Side-chain preferences of a nanobody designed against a DUF3781 protein

The target is a DUF3781 domain-containing protein from Lactobacillaceae, and the sequence used here may represent a single domain of it: MPANPELLASIKNQVCYTDLVYQRVNKKLKVDFSRSEIEKLVQDILSDDQTTVEKQGKNYYVSGLAYSTRLTINSFNFRLIAADRL

The site spans helix, loop and strand, and combines hydrophobic side chains with charged and polar ones. The binder is a nanobody (VHH) with this starting sequence: EVQLVESGGGLVKPGGSLRLSCAASGRDQIIIVQAWFRQAPGKEREFVSAIDFQGSTSYADSVKGRFTISRDNAKNSLYLQMNSLRAEDTAVYYCAASHAFDFTYSESTMTYWGQGTLVTVSS

Backbone model:
């Protein structure tokens, strides 16, 4: 997957969260993180040098290899949709 | 960056006990795995024990029943209680940590490493 540091920086600055996504992230990653911990995890993944991003359809798929985690983010409104273990 | 500093190494007789500590400091990072590795002279560094973010523990077969990993999150510290020590346990012991959701406990998945503390088990 190609690296795109300008796109990652844009996503990092715009990513946002619905009330329900925190519960979904905790369920998918099998963790019990606070809202602030989830947001920090997302920011850390988006800032990492090994992270890549690919747009497919309506979503950005962000591969955080150093975290073994993939983020799904809506490309129109930048809402976090999911976090999945790789 | 997270900094890891081991302490508690030393010389102990076979059958003895020793407790290693690892103090973590530095940048606030979410840590998924904390682990101990060791390296004997002339050998590759090998996994000893790990504890994950949920408190689940893992041990190398060679240390099961003799070593106990634990942590104190309030003190940002990781511990290894080593009982019934043998000459074969002589090694430099390393504290390690990972922010990855990867539970293979491979050396390559660790993000942060301490400097090591020497444990010598000798008559």
């Amino acid at each position: 997957m190609p690296a795109n540091p300008e796109l990652l920086a844009s996503i990092k600055n715009q990513v946002c969260y619905t009330d329900l996504v925190y519960q979904r992230v905790n369920k998918k990653l099998k963790v019990d993180f606070s809202r602030s911990e989830i947001e920090k995890l997302v920011q850390d993944i988006l800032s990492d040098d090994q992270t890549t991003v690919e747009k497919q359809g309506k979503n950005y798929y962000v591969s955080g290899l150093a975290y073994s985690t993939r983020l799904t983010i809506n490309s129109f409104n930048f809402r976090l949709i999911a976090a999945d273990r790789l | 960056e997270v900094q890891l500093v081991e302490s508690g190494g030393g010389l102990v007789k076979p059958g003895g006990s020793l407790r290693l500590s690892c103090a973590a400091s530095g940048r606030d990072q979410i840590i998924i795995v904390q682990a101990w590795f060791r390296q004997a002279p002339g050998k590759e560094r090998e996994f000893v024990s790990a504890i994950d973010f949920q408190g689940s523990t893992s041990y190398a077969d060679s240390v099961k029943g003799r070593f106990t990993i634990s942590r104190d999150n309030a003190k940002n510290s990781l511990y290894l209680q080593m009982n019934s020590l043998r000459a074969e346990d002589t090694a430099v012991y390393y504290c390690a940590a990972s922010h990855a959701f990867d539970f293979t406990y491979s050396e390559s998945t660790m993000t942060y490493w301490g400097q090591g503390t020497l444990v010598t088990v000798s008559s």

Residues are numbered sequentially along each chain, without an antibody numbering scheme. All structures and mutational effects described here come from computation, and none has been measured experimentally.

In the starting model, binder F101 in CDR3 lies against target L29, V31, F33 and R85, and its backbone hydrogen-bonds to that of target Y67. Binder H99 and A100 rest on the same tyrosine. In CDR1, I30 meets target F33 and E37, and the D28 backbone hydrogen-bonds to target K40. In CDR2, F53 lies on target K30 and V31, and Q54 bonds to the K30 backbone. Each round mutates the best design so far.

Round 1 combines I30→F, F101→S and F103→E, and predicted binding is greatly reduced. The variant cannot be placed reliably on the target, so its contacts are unknown. Serine removes the ring that lay against target L29, V31 and F33, a plausible cost, although the simultaneous changes near target E37 and R85 prevent a firm attribution.

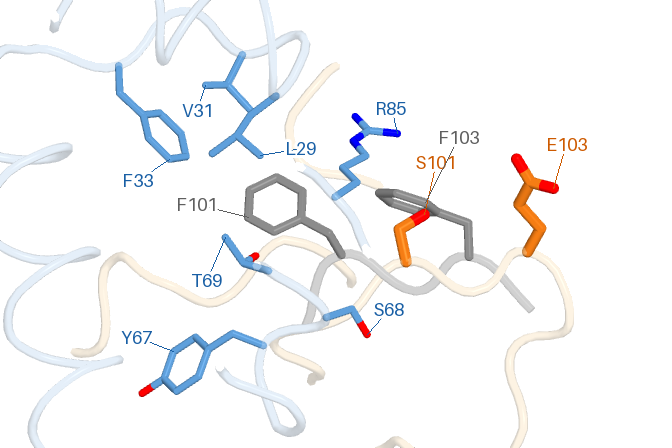
F101→S and F103→E are overlaid on the earlier pose, with old side chains gray, new ones orange and target residues, including V31, F33 and R85, blue. In every panel, a dashed line is a polar contact in that particular model; only those that persist from model to model count as bonds in the text.

In round 2, Q29→G, A100→S and D102→V are predicted to destabilize the complex severely. Originally, binder Q29 grazes target K40, D44 and Y67, A100 rests on Y67, and D102 brushes target S68. No dependable pose emerges, so added flexibility, a new hydroxyl and a lost charge cannot be separated as causes.

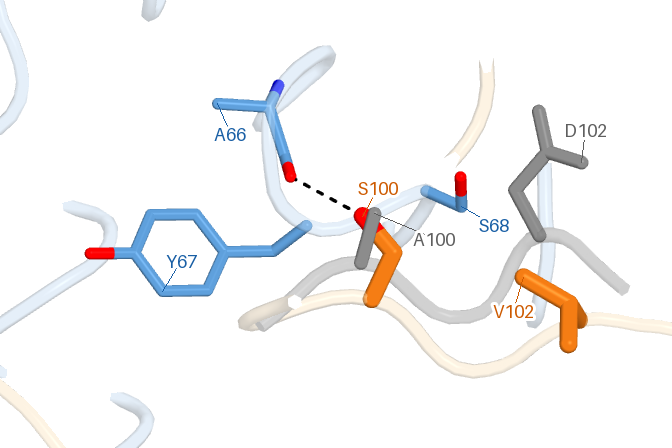
A100→S and D102→V are shown with target A66, Y67 and S68.

Round 3 makes F103→V alone in CDR3, with a strongly negative predicted effect. The phenylalanine has only marginal contact with target R85, which does not explain why the valine variant lacks a clear binding mode. The ring may support the loop's shape, or a β-branched residue may fit it poorly.

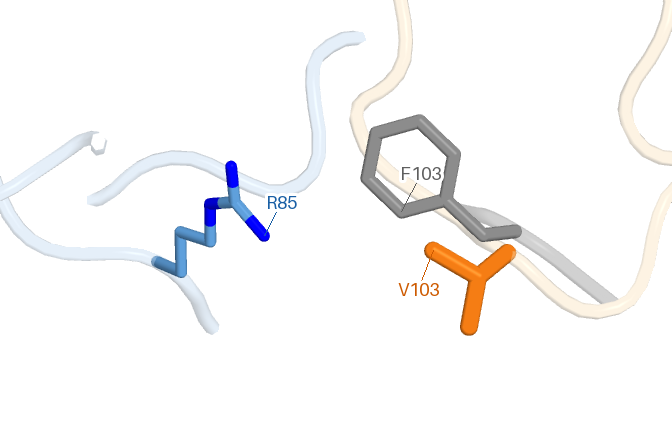
F103→V is shown beside target R85.

F101→L, D102→N and F103→Y, in round 4, are expected to hurt considerably. Each is conservative, yet together they leave the binder's placement unresolved. This suggests that the stretch of CDR3 facing the target's hydrophobic patch, S68 and R85 needs more than broadly similar chemistry.

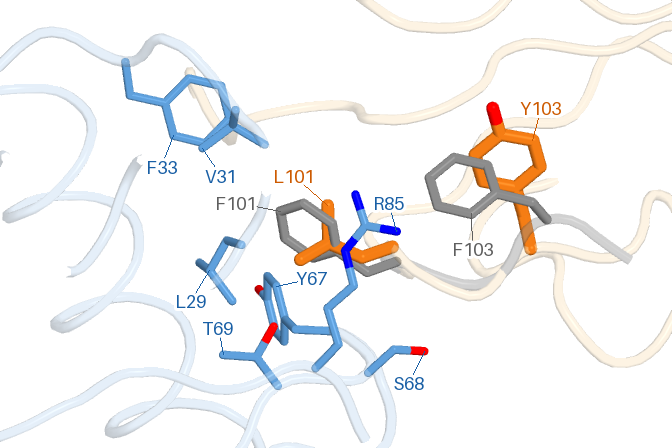
F101→L and F103→Y appear with target L29, V31, F33 and R85.

Round 5 pairs Q29→H with F101→W, and predicted binding falls sharply. Tryptophan may be too large for the space that phenylalanine occupies by target L29, V31 and F33. There is no trustworthy pose to confirm this, and the histidine in CDR1 may contribute.

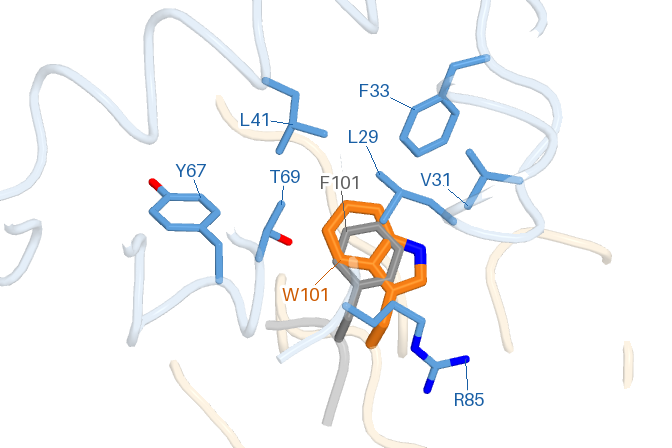
F101→W is drawn among target L29, V31, F33, L41 and Y67.

With F101→K and D102→G in round 6, predicted binding is reduced. The new contacts are uncertain, but lysine brings a charge to a position that faced hydrophobic residues and the like-charged target R85, while glycine removes the side chain near target S68. Either could be responsible.

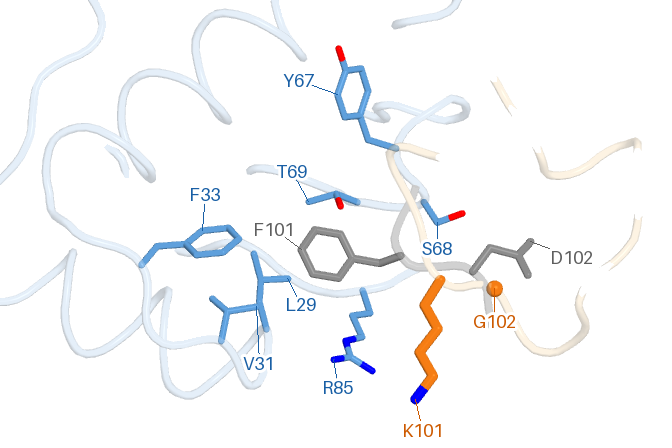
F101→K and D102→G are superimposed on the earlier pose near target F33, S68 and R85.

Round 7 isolates D102→G, and the predicted effect is again negative. Glycine alone is thus enough to unsettle the modelled pose, so the previous loss cannot simply be assigned to lysine. The aspartate's faint contact with target S68 explains little, and its role may lie in holding CDR3 in shape.

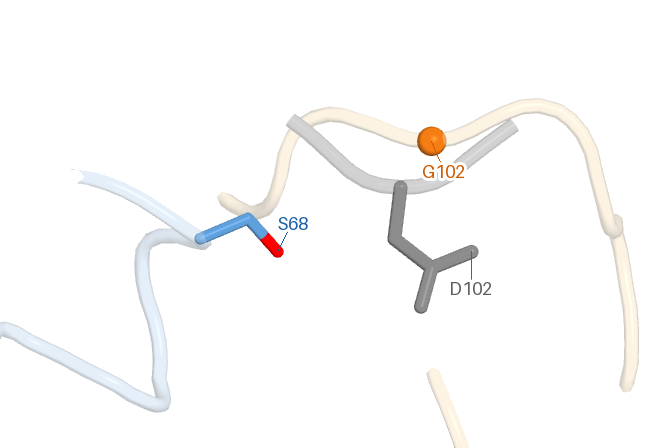
D102→G is shown next to target S68.

Round 8 introduces Q54→W and F101→Y, which are predicted to destabilize the complex greatly. Tryptophan replaces the amide that bonded to the target K30 backbone, and tyrosine adds a hydroxyl in largely nonpolar surroundings. Both are conceivable costs, but no reliable structure distinguishes them.

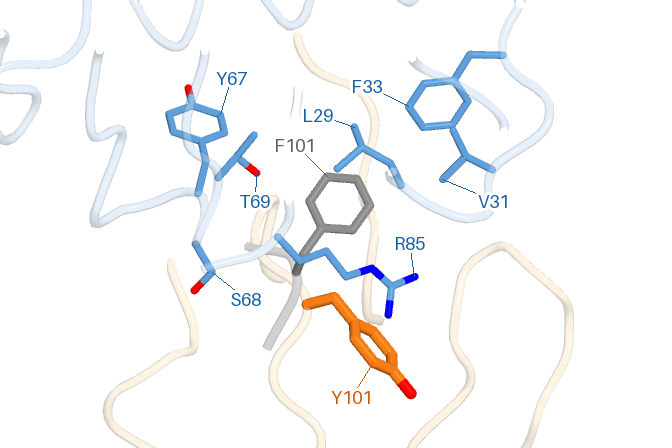
F101→Y is laid onto the earlier pose with target L29, V31, F33 and Y67.

After R27→T in round 9, predicted binding is essentially unchanged. Neither residue at this CDR1 position keeps a persistent contact with the target, which probably explains the indifference. The starting sequence remains the best design so far.

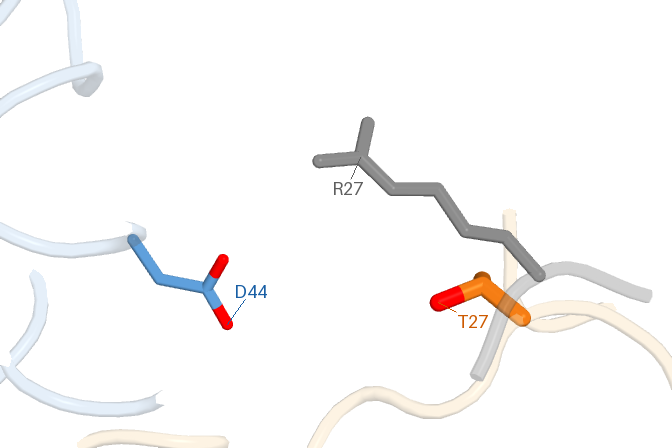
R27→T is shown with target D44.

Round 10 tests Q29→G alone, and predicted binding is improved. Glycine stays in light contact with target K40 and D44 but no longer reaches Y67. Elsewhere, binder F101 gains contact with target L41, while F53 loses its packing on target K30 and Q54 its hydrogen bond there. Removing the side chain may let the binder settle differently against the hydrophobic patch. G29 is carried forward, and it evidently does not by itself explain round 2.

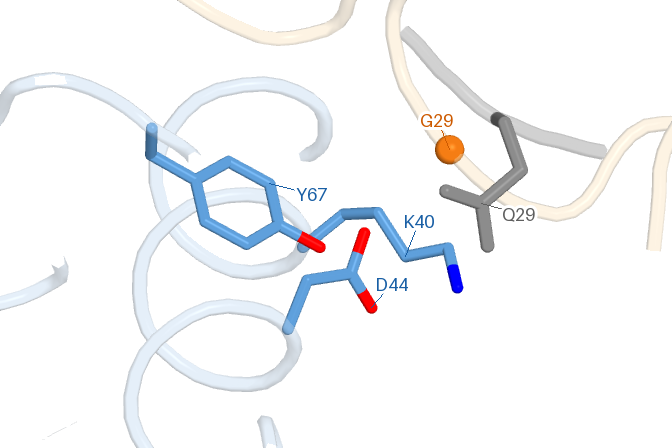
Q29→G appears with target K40, D44 and Y67.

In round 11, G29→N, A100→W and F103→W have a large negative predicted effect. All three add bulk, at positions that lay by target K40 and D44, Y67, and R85, respectively. Crowding is a reasonable inference, although the variant has no settled pose in which to locate it.

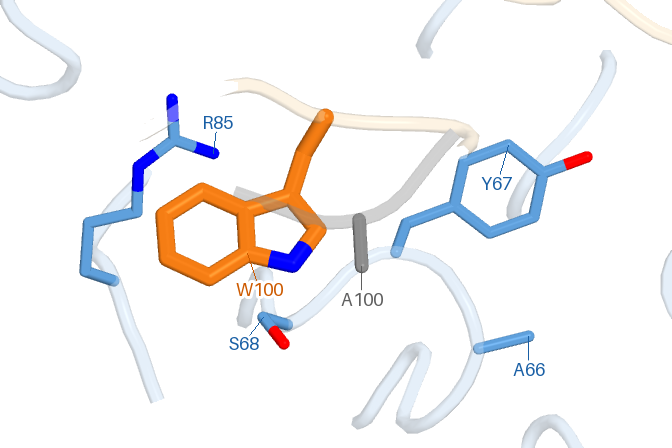
A100→W is drawn with target A66, Y67, S68 and R85.

Round 12 brings I30→F, Q34→M and H99→R, a combination expected to hurt. Binder F30 keeps target F33 and E37 and adds K40 and L41, R99 rests on target Y67 as histidine did, and position 34 has no lasting contact before or after. Binder F101, however, loses contact with target R85. That loss may matter, as may an internal effect of methionine, but the contacts identify no single cause.

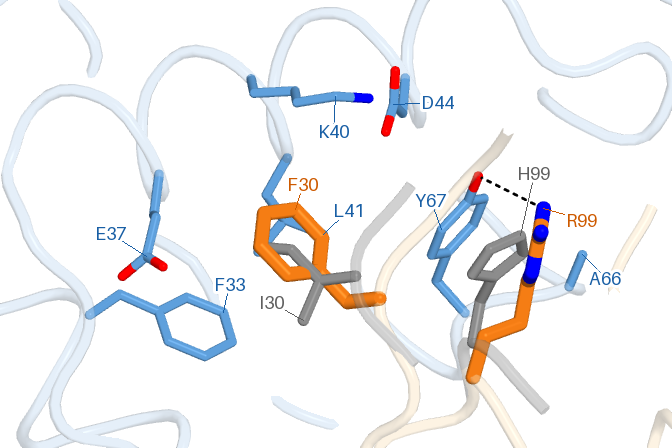
I30→F and H99→R are shown with target F33, E37, K40, L41 and Y67.

I30→N, A100→I and F101→T, in round 13, reduce predicted binding drastically, and the binder's position becomes uncertain. Two hydrophobic residues that met target F33 turn polar, and a branched side chain replaces the alanine on target Y67. Loss of nonpolar packing is a likely contributor.

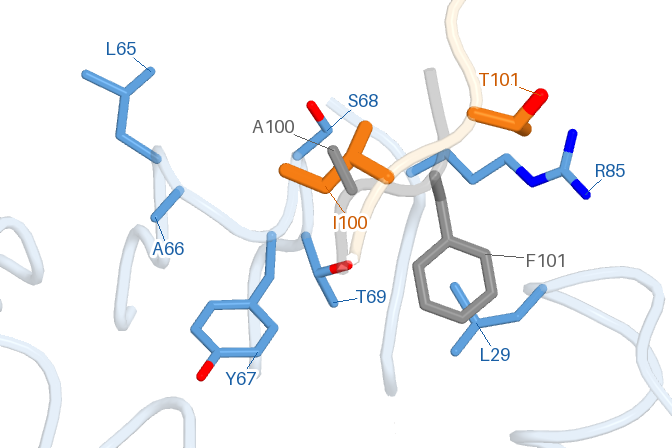
F101→T and A100→I are overlaid on the earlier pose near target L29, A66, Y67 and R85.

Round 14 adds Q54→N and H99→K to the G29 design, and the pair is predicted to stabilize the complex. Where glutamine only skimmed target K30, the shorter asparagine restores the hydrogen bond to its backbone. Lysine retains the packing on target Y67, hydrogen-bonds to it, and forms a salt bridge with target D48. Its flexible chain and terminal charge appear suited to an aromatic ring with an acid nearby. Both mutations are kept, with their separate contributions unknown.

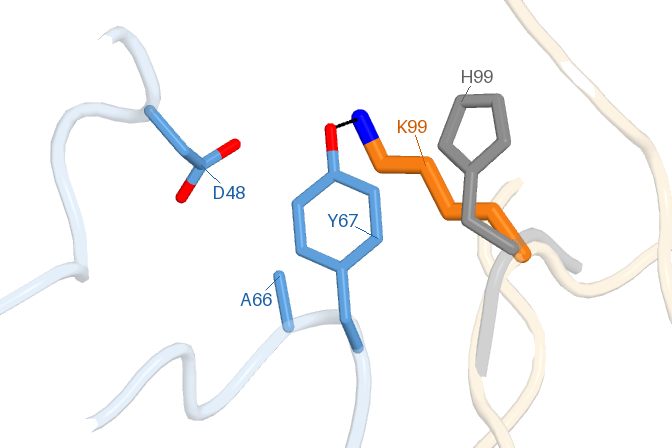
H99→K is shown with target D48, A66 and Y67.

In round 15, I30→F, F53→Y and A100→S are expected to help. Binder F30 extends from target F33 and E37 to K40 and L41, Y53 adds target V31 to its contact with F33, and S100 exchanges packing on target Y67 for a hydrogen bond to S68. Within CDR3, F101 now also packs against target Y67, D102 closes on S68, and F103 shifts from R85 to K30. Broader aromatic packing and the new polar bond plausibly share the gain, and all three mutations are retained. Two of them appeared earlier in unfavorable combinations, so a group's outcome is a poor guide to its members.

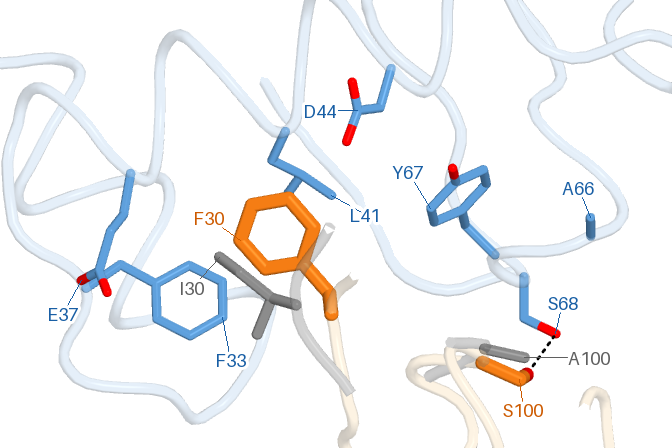
I30→F and A100→S appear with target F33, E37, L41, Y67 and S68.

Round 16 makes D102→V alone, and predicted binding is greatly reduced. Aspartate lay against target S68, whereas the valine variant has no credible pose. Since glycine is also unfavorable here, the aspartate may supply polarity or a loop geometry that neither replacement preserves. D102→V thereby becomes a likely contributor to round 2.

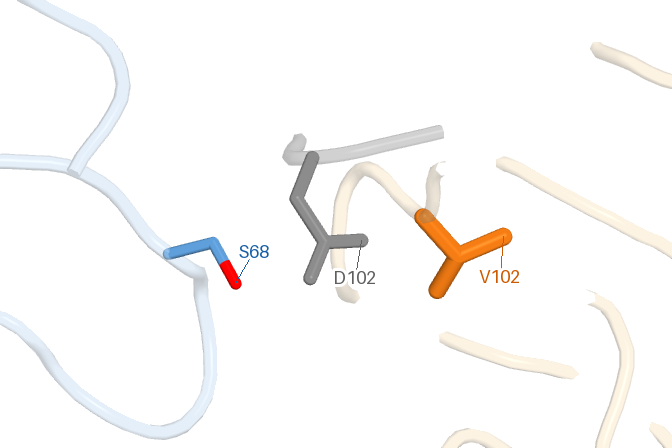
D102→V is drawn beside target S68.

The best design overall is that of round 15, which carries Q29→G, I30→F, F53→Y, Q54→N, H99→K and A100→S. Its interface is modelled with confidence, and its predicted binding is greatly improved over the start. Its sequence is: EVQLVESGGGLVKPGGSLRLSCAASGRDGFIIVQAWFRQAPGKEREFVSAIDYNGSTSYADSVKGRFTISRDNAKNSLYLQMNSLRAEDTAVYYCAASKSFDFTYSESTMTYWGQGTLVTVSS

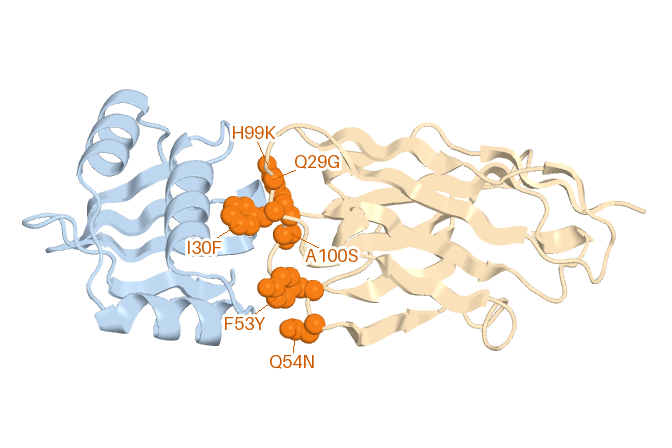
The whole final complex is shown with the target pale blue, the binder pale orange and the side chains that differ from the start as orange spheres.

The predictions favor a binder that covers this target's hydrophobic patch with aromatic rings. Binder F101 is central, contacting target L29, V31, F33, L41, Y67 and R85 while bonding to the Y67 backbone, and binder F30 and Y53 extend that cover. Around it they favor polar groups with suitable reach: lysine at 99 for target D48, serine at 100 for target S68, and asparagine at 54 for the target K30 backbone. These new residues are supported only in combination, whereas glycine at 29 is favorable on its own.

The clearest changes to avoid are glycine or valine in place of binder D102 and valine in place of F103, each predicted to hurt despite the modest contacts involved. Every variant lacking F101 also fares worse, as do those with a bulky residue at 100, though always alongside other mutations. The predictions therefore favor keeping F101, D102 and F103 intact, with a small residue before them, and adjusting the surrounding positions.